Researcher: What surface does this minibinder cover?

Modeller: A largely hydrophobic patch on an SRPBCC family protein from Actinomycetes, formed by strands, some helical residues and a proline-rich loop. Every structure and outcome here is computed, not measured.

Researcher: The target sequence is: MVLTSLAEVERAIRAAWSPDTCDPVDLPDWSPANPARGQCGVTALVLRELVGGELLLGPVLRRDGTRQGVHYWNRLDGGIEVDLTREQFSADEIVQEPVVVDPPPGAPARLREQYLLLRGRVHHALGIAETSAS

The 63-residue starting binder is: PKYLTPEEVKKLSQDELVDFILENVEPYLKRGDTFDAFKFLAHYEKYLTNESFEKVYNEIYSR

This is the structural model for those sequences.
């Protein structure tokens, strides 16, 4: 089979998370016990590129109504939502209703290095031919 | 896009910060890149009131 399963993609992405793929603003909250912290944007982009579908974005509020940030995840063709990084949030952090967002025309502007590193690790783990995005 | 330091952000009123964010996301919006537009907004989230955040959020989403 030339195609890679969603389970294999998920496993490759989870294994690739590190402080170097984490959004710098989230690094204080990153740990080996919460490796998904700070990974949602780059993860959602890499997943979409491998399995297709839409990018979702939702605001994240705490139970006291203050804002935590925003969260990115995926909706696959057929409508099934996949959120590999939802586990980063505590019970106090509540993801709100999403909107569909459009991807950057390549690597994202802010998290470019983090994205390229994650993508490269995932492609290597999946045995995908090393092709530069140009 | 230009990023402000925390010290520079704290000198701005809410209306000024909203205008700054909208000006800097405009290039992303023109090329259909709402991913980066929302990420830019999120960078300043802790400095925004809920009203100011929703103003920018709705502007980005309506485009």
């Amino acid at each position: 089979m030339v195609l890679t399963s969603l389970a294999e993609v998920e496993r490759a992405i989870r294994a690739a998370w590190s402080p170097d793929t984490c959004d710098p603003v989230d690094l204080p909250d990153w740990s080996p016990a919460n490796p998904a912290r700070g990974q949602c944007g780059v993860t959602a982009l890499v997943l979409r590129e491998l399995v297709g579908g839409e990018l979702l974005l939702g605001p994240v509020l705490r139970r006291d109504g203050t804002r935590q940030g925003v969260h990115y995840w995926n909706r696959l063709d057929g409508g099934i939502e996949v959120d590999l990084t939802r586990e980063q949030f505590s019970a106090d952090e509540i993801v709100q209703e999403p909107v569909v967002v459009d991807p950057p025309p390549g690597a994202p502007a802010r998290l470019r290095e983090q994205y390229l590193l994650l993508r490269g690790r995932v492609h290597h783990a999946l045995g995908i031919a090393e092709t530069s995005a140009s | 896009p230009k990023y402000l330091t925390p010290e520079e952000v704290k000198k701005l009123s809410q209306d000024e910060l909203v205008d700054f964010i909208l000006e800097n996301v405009e290039p992303y919006l023109k090329r259909g890149d709402t991913f980066d537009a929302f990420k830019f907004l999120a960078h300043y989230e802790k400095y925004l009131t809920n009203e100011s955040f929703e103003k920018v959020y709705n502007e980005i989403y309506s485009r």

Would replacing binder tyrosine 3 and aspartate 36 hurt binding, taking the first to arginine and the second to asparagine? Tyr3 rests against target Arg110; Asp36 contacts target Pro108 and Ala109, hydrogen-bonding to the latter's backbone.

Modeller: Yes, it's predicted to hurt badly. No reliable pose emerges. Both replacements make the charge less favorable near target Arg110, a plausible cause, but their effects can't be separated.

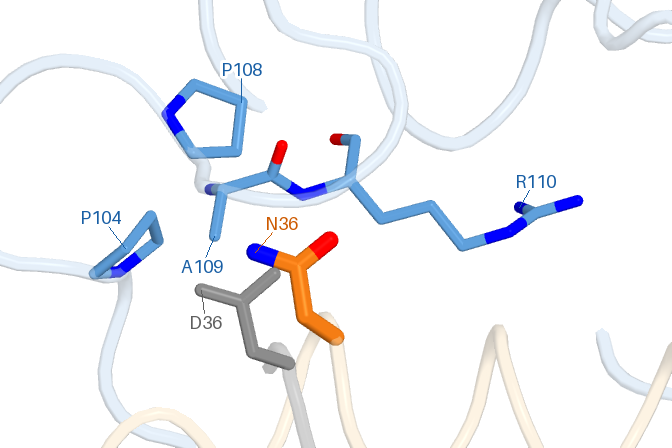
Aspartate 36 to asparagine, with the old side chain gray, the new one orange, and target residues including Pro108, Ala109 and Arg110 blue. Only one of the repeated predictions is pictured each time, with dashes for its possible hydrogen bonds; a bond that most other predictions lack is treated as absent in the text.

Researcher: Does aspartate 36 to lysine alone, at that same loop contact, improve binding?

Modeller: No, predicted binding is far worse, with no dependable placement. Lysine can't accept the backbone hydrogen bond and probably repels target Arg110.

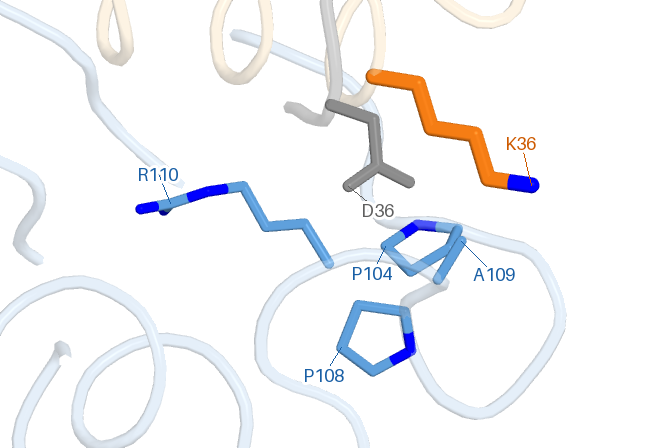
Aspartate 36 to lysine beside target Pro108, Ala109 and Arg110.

Researcher: Binder Thr34 hydrogen-bonds to target Asp102's backbone, and binder Glu54 forms a salt bridge with target Arg67. After threonine 34 to histidine and glutamate 54 to tyrosine, does it bind more or less avidly?

Modeller: Far less avidly, the prediction suggests, and the pose is uncertain. Bulky rings may disrupt those polar contacts, though either replacement could be responsible.

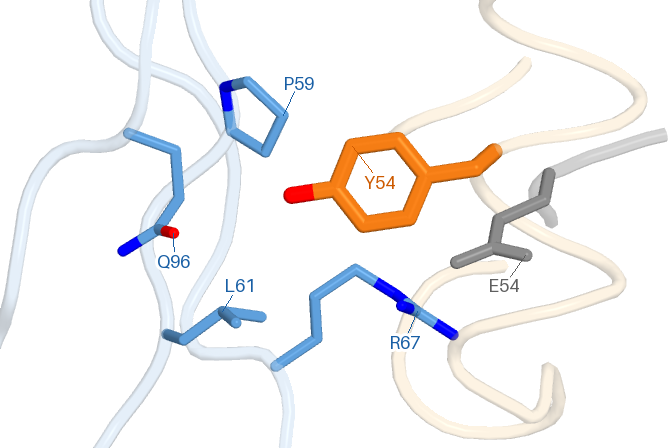
Glutamate 54 to tyrosine near target Pro59, Leu61 and Arg67.

Researcher: Is glutamate 45 to asparagine likely to gain or lose affinity? Binder Glu45 lies against target Arg67 and Gly69, hydrogen-bonding to the glycine's backbone.

Modeller: It's predicted to gain, and becomes the incumbent, the design that later replacements build on. Asn45 hydrogen-bonds to target Arg67 and the backbones of Arg67 and Gln68. Binder Lys39 gains contact with target Arg110, while binder Glu54 loses its salt bridge. A shorter, neutral residue may suit this strand better.

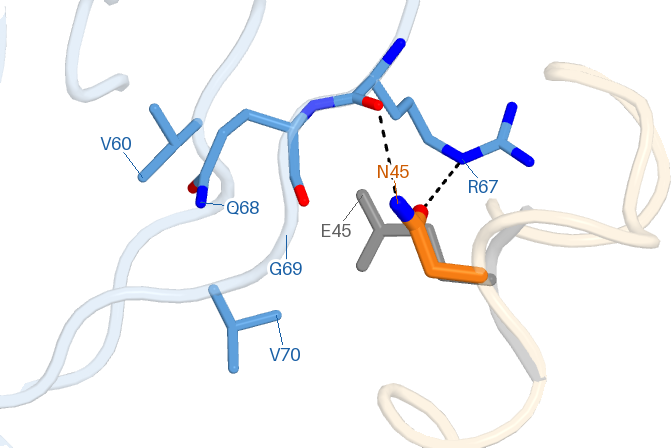
Glutamate 45 to asparagine beside target Arg67, Gln68 and Gly69.

Researcher: Binder Arg31 only grazes target Pro105. Does arginine 31 to glutamate give stronger binding than the incumbent's?

Modeller: No, computed binding roughly matches, so the incumbent stays. Glutamate also just brushes that proline, presumably too peripheral for its charge to matter.

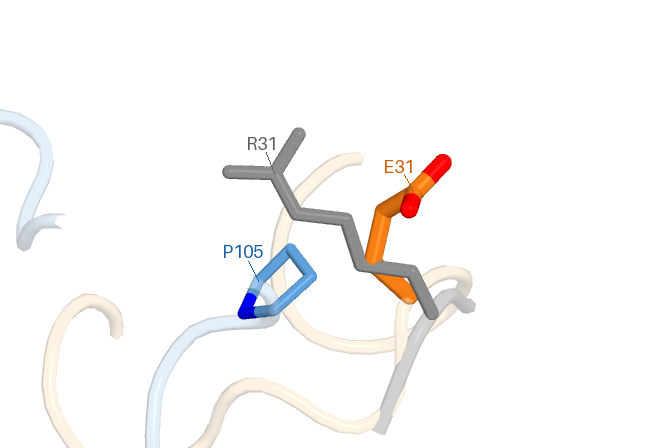
Arginine 31 to glutamate near target Pro105.

Researcher: Binder Asn45 has those hydrogen bonds, and binder Tyr61 touches target Val99. With asparagine 45 to alanine and tyrosine 61 to valine, does the binder hold on any differently?

Modeller: Yes, it's predicted to hold better, and both replacements carry forward. Ala45 scarcely reaches the strand, Val61 still meets target Val99, binder Phe35 gains contact with target Pro103, and binder Glu54 recovers its salt bridge. Alanine may free target Arg67 for that pairing, but neither replacement can take sole credit.

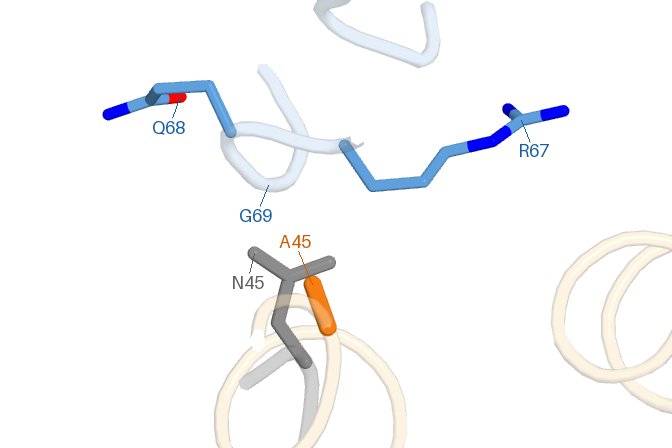
Asparagine 45 to alanine beside target Arg67, Gln68 and Gly69.

Researcher: Binder Ala42 sits against target Val70. Would alanine 42 to isoleucine hurt how the binder sticks?

Modeller: Yes, it's predicted to hurt greatly. Ile42 keeps that contact, but binder Phe35 loses target Pro103 and binder Phe38 loses target Val99. Binder Lys39 trades its backbone hydrogen bond to target Tyr72 for packing. The extra bulk probably wedges the helix outward.

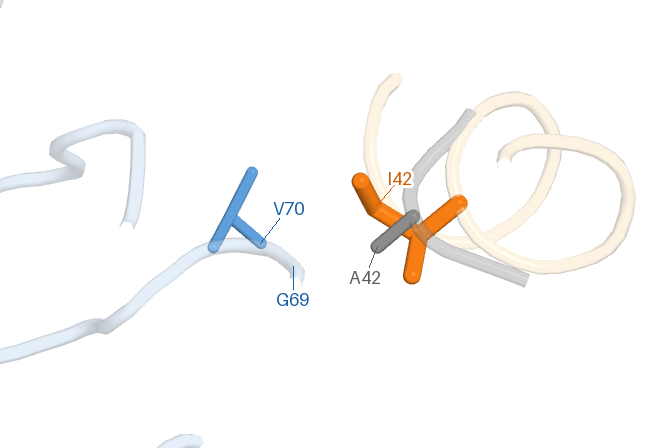
Alanine 42 to isoleucine facing target Gly69 and Val70.

Researcher: Does alanine 42 to leucine, facing the same valine, improve binding?

Modeller: No, modelled binding is far worse, with no trustworthy pose. Moving the branch farther along the side chain apparently doesn't relieve the crowding.

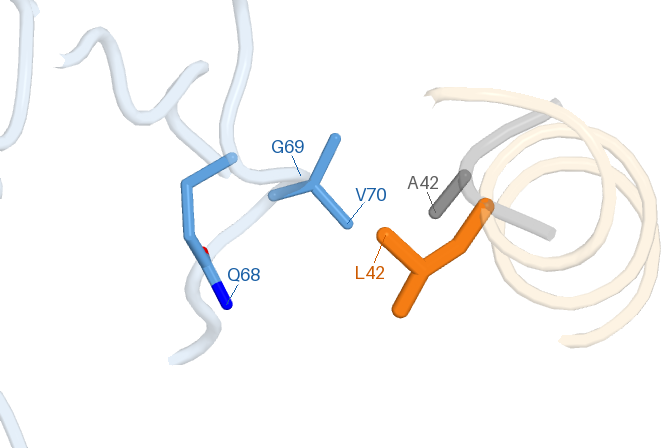
Alanine 42 to leucine facing target Gln68, Gly69 and Val70.

Researcher: Binder Phe35 nestles among target Gly41, Leu45, Tyr72, Pro103, Pro104 and Pro108; binder Phe38 covers target Leu57, Val99 and Val101. After phenylalanine 35 to arginine and phenylalanine 38 to leucine, is binding more or less avid?

Modeller: Much less avid in the prediction, which can't place the binder reliably. Burying a charge in that hydrophobic pocket is the likelier problem, though the smaller leucine may contribute.

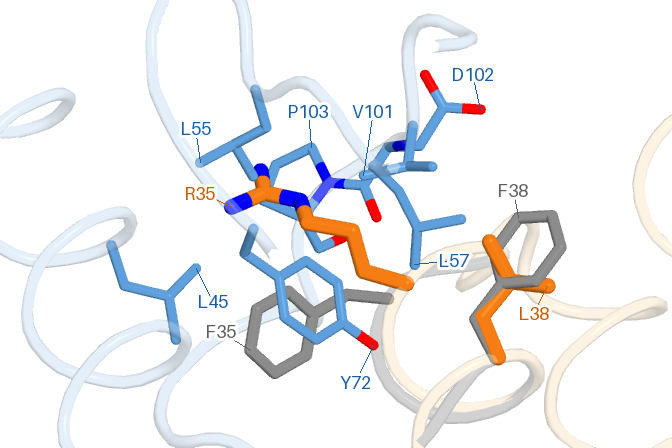
Phenylalanine 35 to arginine and phenylalanine 38 to leucine, laid onto the earlier design's pose, near target Leu45, Leu57, Tyr72 and Val101.

Researcher: Binder Asn50 hydrogen-bonds to target Arg67 and the backbone of target Gly65. Assess whether asparagine 50 to aspartate gains or loses affinity.

Modeller: Likely neither; predicted affinity holds, and the incumbent remains. Asp50 forms a salt bridge with that arginine but gives up the backbone bond, perhaps an even trade.

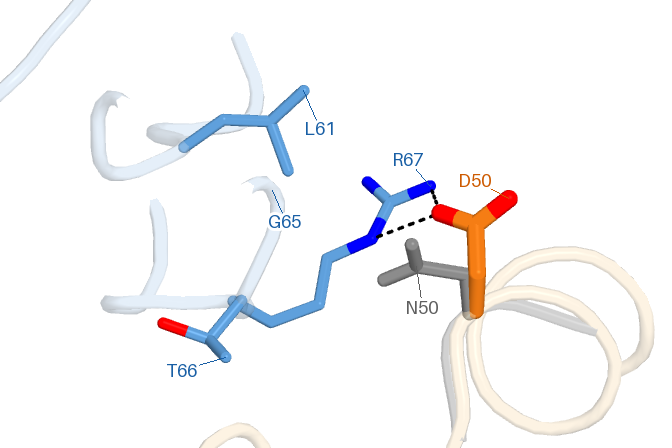
Asparagine 50 to aspartate near target Gly65 and Arg67.

Researcher: Does alanine 42 to valine, again opposite target Val70, bring stronger binding than the incumbent's?

Modeller: No, computed binding weakens sharply. Val42 touches target Val70, but binder Phe38 loses target Val99, and binder Lys39 loses its backbone bond to target Tyr72. Even valine seems too large, so alanine stays.

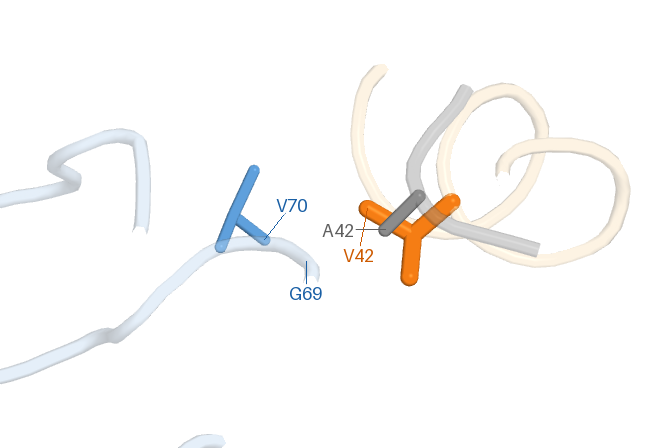
Alanine 42 to valine facing target Gly69 and Val70.

Researcher: Back at the contact with target Gly65 and Arg67, does asparagine 50 to serine change the binder's hold?

Modeller: Not really; the predicted hold is about the same, and asparagine stays. Serine hydrogen-bonds to both partners, which probably explains the tie.

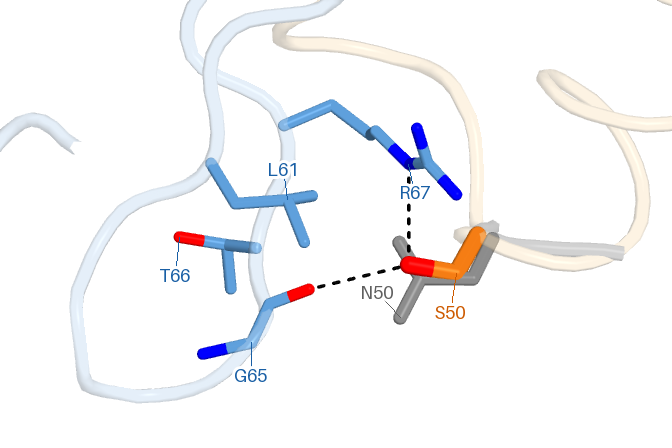
Asparagine 50 to serine near target Gly65 and Arg67.

Researcher: Binder Glu23 has no lasting contact with the target. Would glutamate 23 to lysine hurt?

Modeller: No, no real effect is expected, and the incumbent stands. Lysine makes no consistent contact either, so the charge is probably too distant to matter.

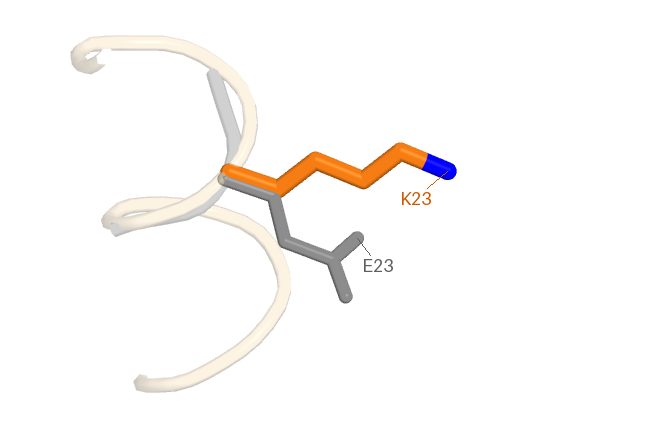
Glutamate 23 to lysine, with no target residue close enough to draw.

Researcher: Binder Lys39 forms a salt bridge with target Asp23, leans on target Arg110 and Leu111, and bonds through its backbone to target Tyr72. Does lysine 39 to serine improve binding?

Modeller: Yes, predicted binding improves, making this the incumbent. Ser39 loses the salt bridge but keeps the Tyr72 bond, and hydrogen-bonds to target Arg110 through both backbone and side chain. Binder His43 now meets target Val25 and Arg110, and binder Phe53 reaches target Val70. Removing a long, positive side chain beside the arginine may let the helix settle closer.

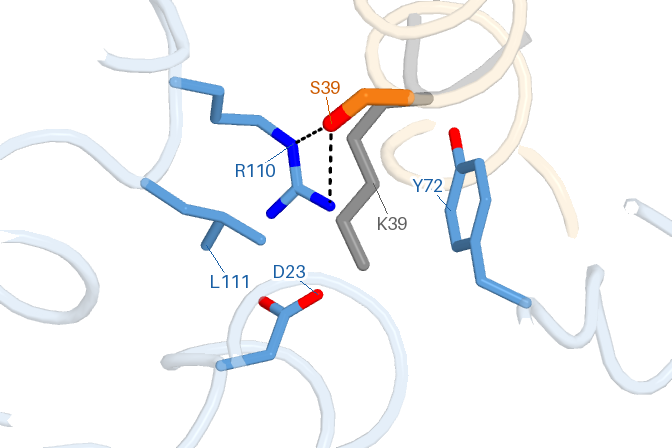
Lysine 39 to serine among target Asp23, Tyr72, Arg110 and Leu111.

Researcher: Binder Phe35 fills the target's proline-lined pocket. After phenylalanine 35 to histidine, does the design bind more or less avidly?

Modeller: Less avidly, by prediction, so phenylalanine stays. His35 keeps the backbone hydrogen bonds to target Tyr72 and Asp102 but loses target Gly41 and Pro108, while binder His43 loses target Val25. The smaller, more polar ring probably fills the pocket less well.

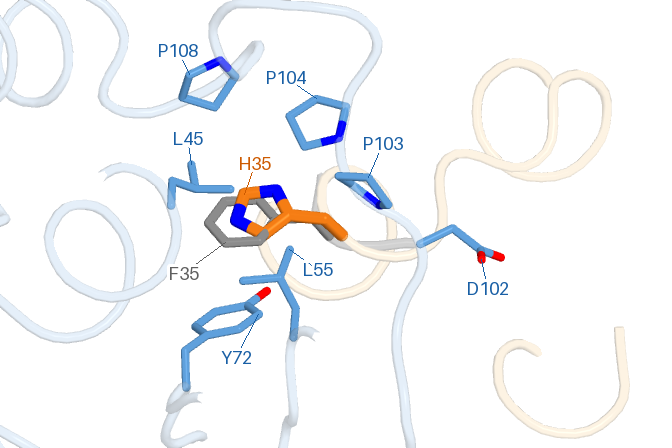
Phenylalanine 35 to histidine among target Leu45, Tyr72, Pro103, Pro104 and Pro108.

Researcher: Binder Phe38 still covers target Leu57, Val99 and Val101. Does phenylalanine 38 to methionine bring stronger binding?

Modeller: No, modelled binding about matches the incumbent's, so it isn't adopted. Met38 retains only target Leu57, while binder Thr34 picks up target Val101, possibly compensating.

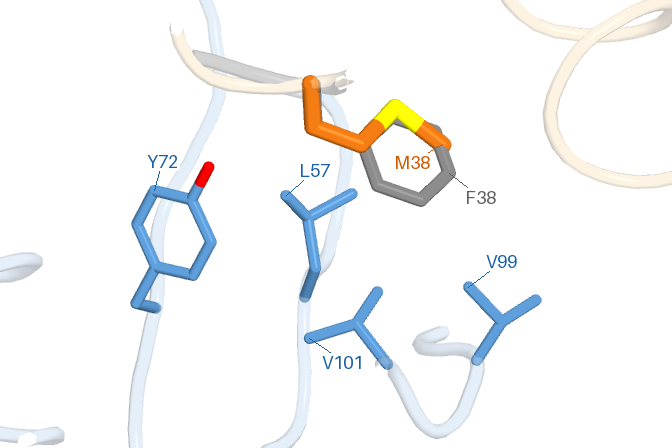
Phenylalanine 38 to methionine near target Leu57, Val99 and Val101.

Researcher: Which design comes out best overall?

Modeller: The one carrying lysine 39 to serine, glutamate 45 to alanine and tyrosine 61 to valine. It's predicted to bind far better than the start, with a confidently modelled interface.

Its sequence is: PKYLTPEEVKKLSQDELVDFILENVEPYLKRGDTFDAFSFLAHYAKYLTNESFEKVYNEIVSR

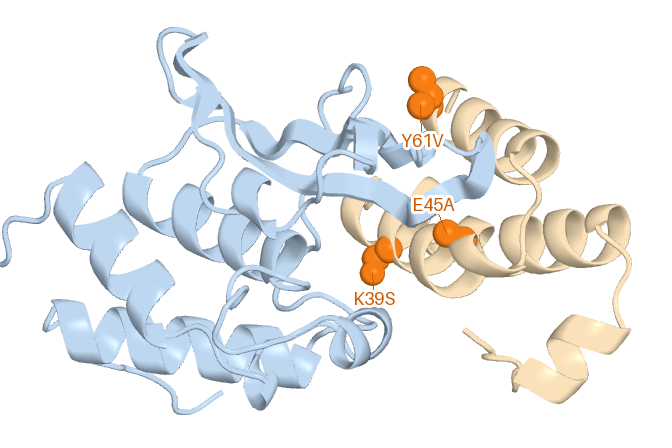
The final complex, with the target pale blue, the binder pale orange, and side chains that differ from the start as orange spheres.

Researcher: What does this target want from a binder?

Modeller: The predictions favor a closely seated third helix on the binder: phenylalanine at 35 in the pocket, aspartate at 36 against the loop backbone, a hydrophobic phenylalanine or methionine at 38, small polar serine at 39, and alanine at 42. Binder Thr34 adds a hydrogen bond to the target's backbone.

Around target Arg67, they favor a small neutral residue at binder position 45 and a hydrogen-bonding one at 50. Glutamate at 54 and valine at 61 also belong to the best design, though neither is tested alone. Binder positions 23 and 31 tolerate charge reversal.

They disfavor extra bulk at 42, polar replacements at 35, and positive charge beside target Arg110.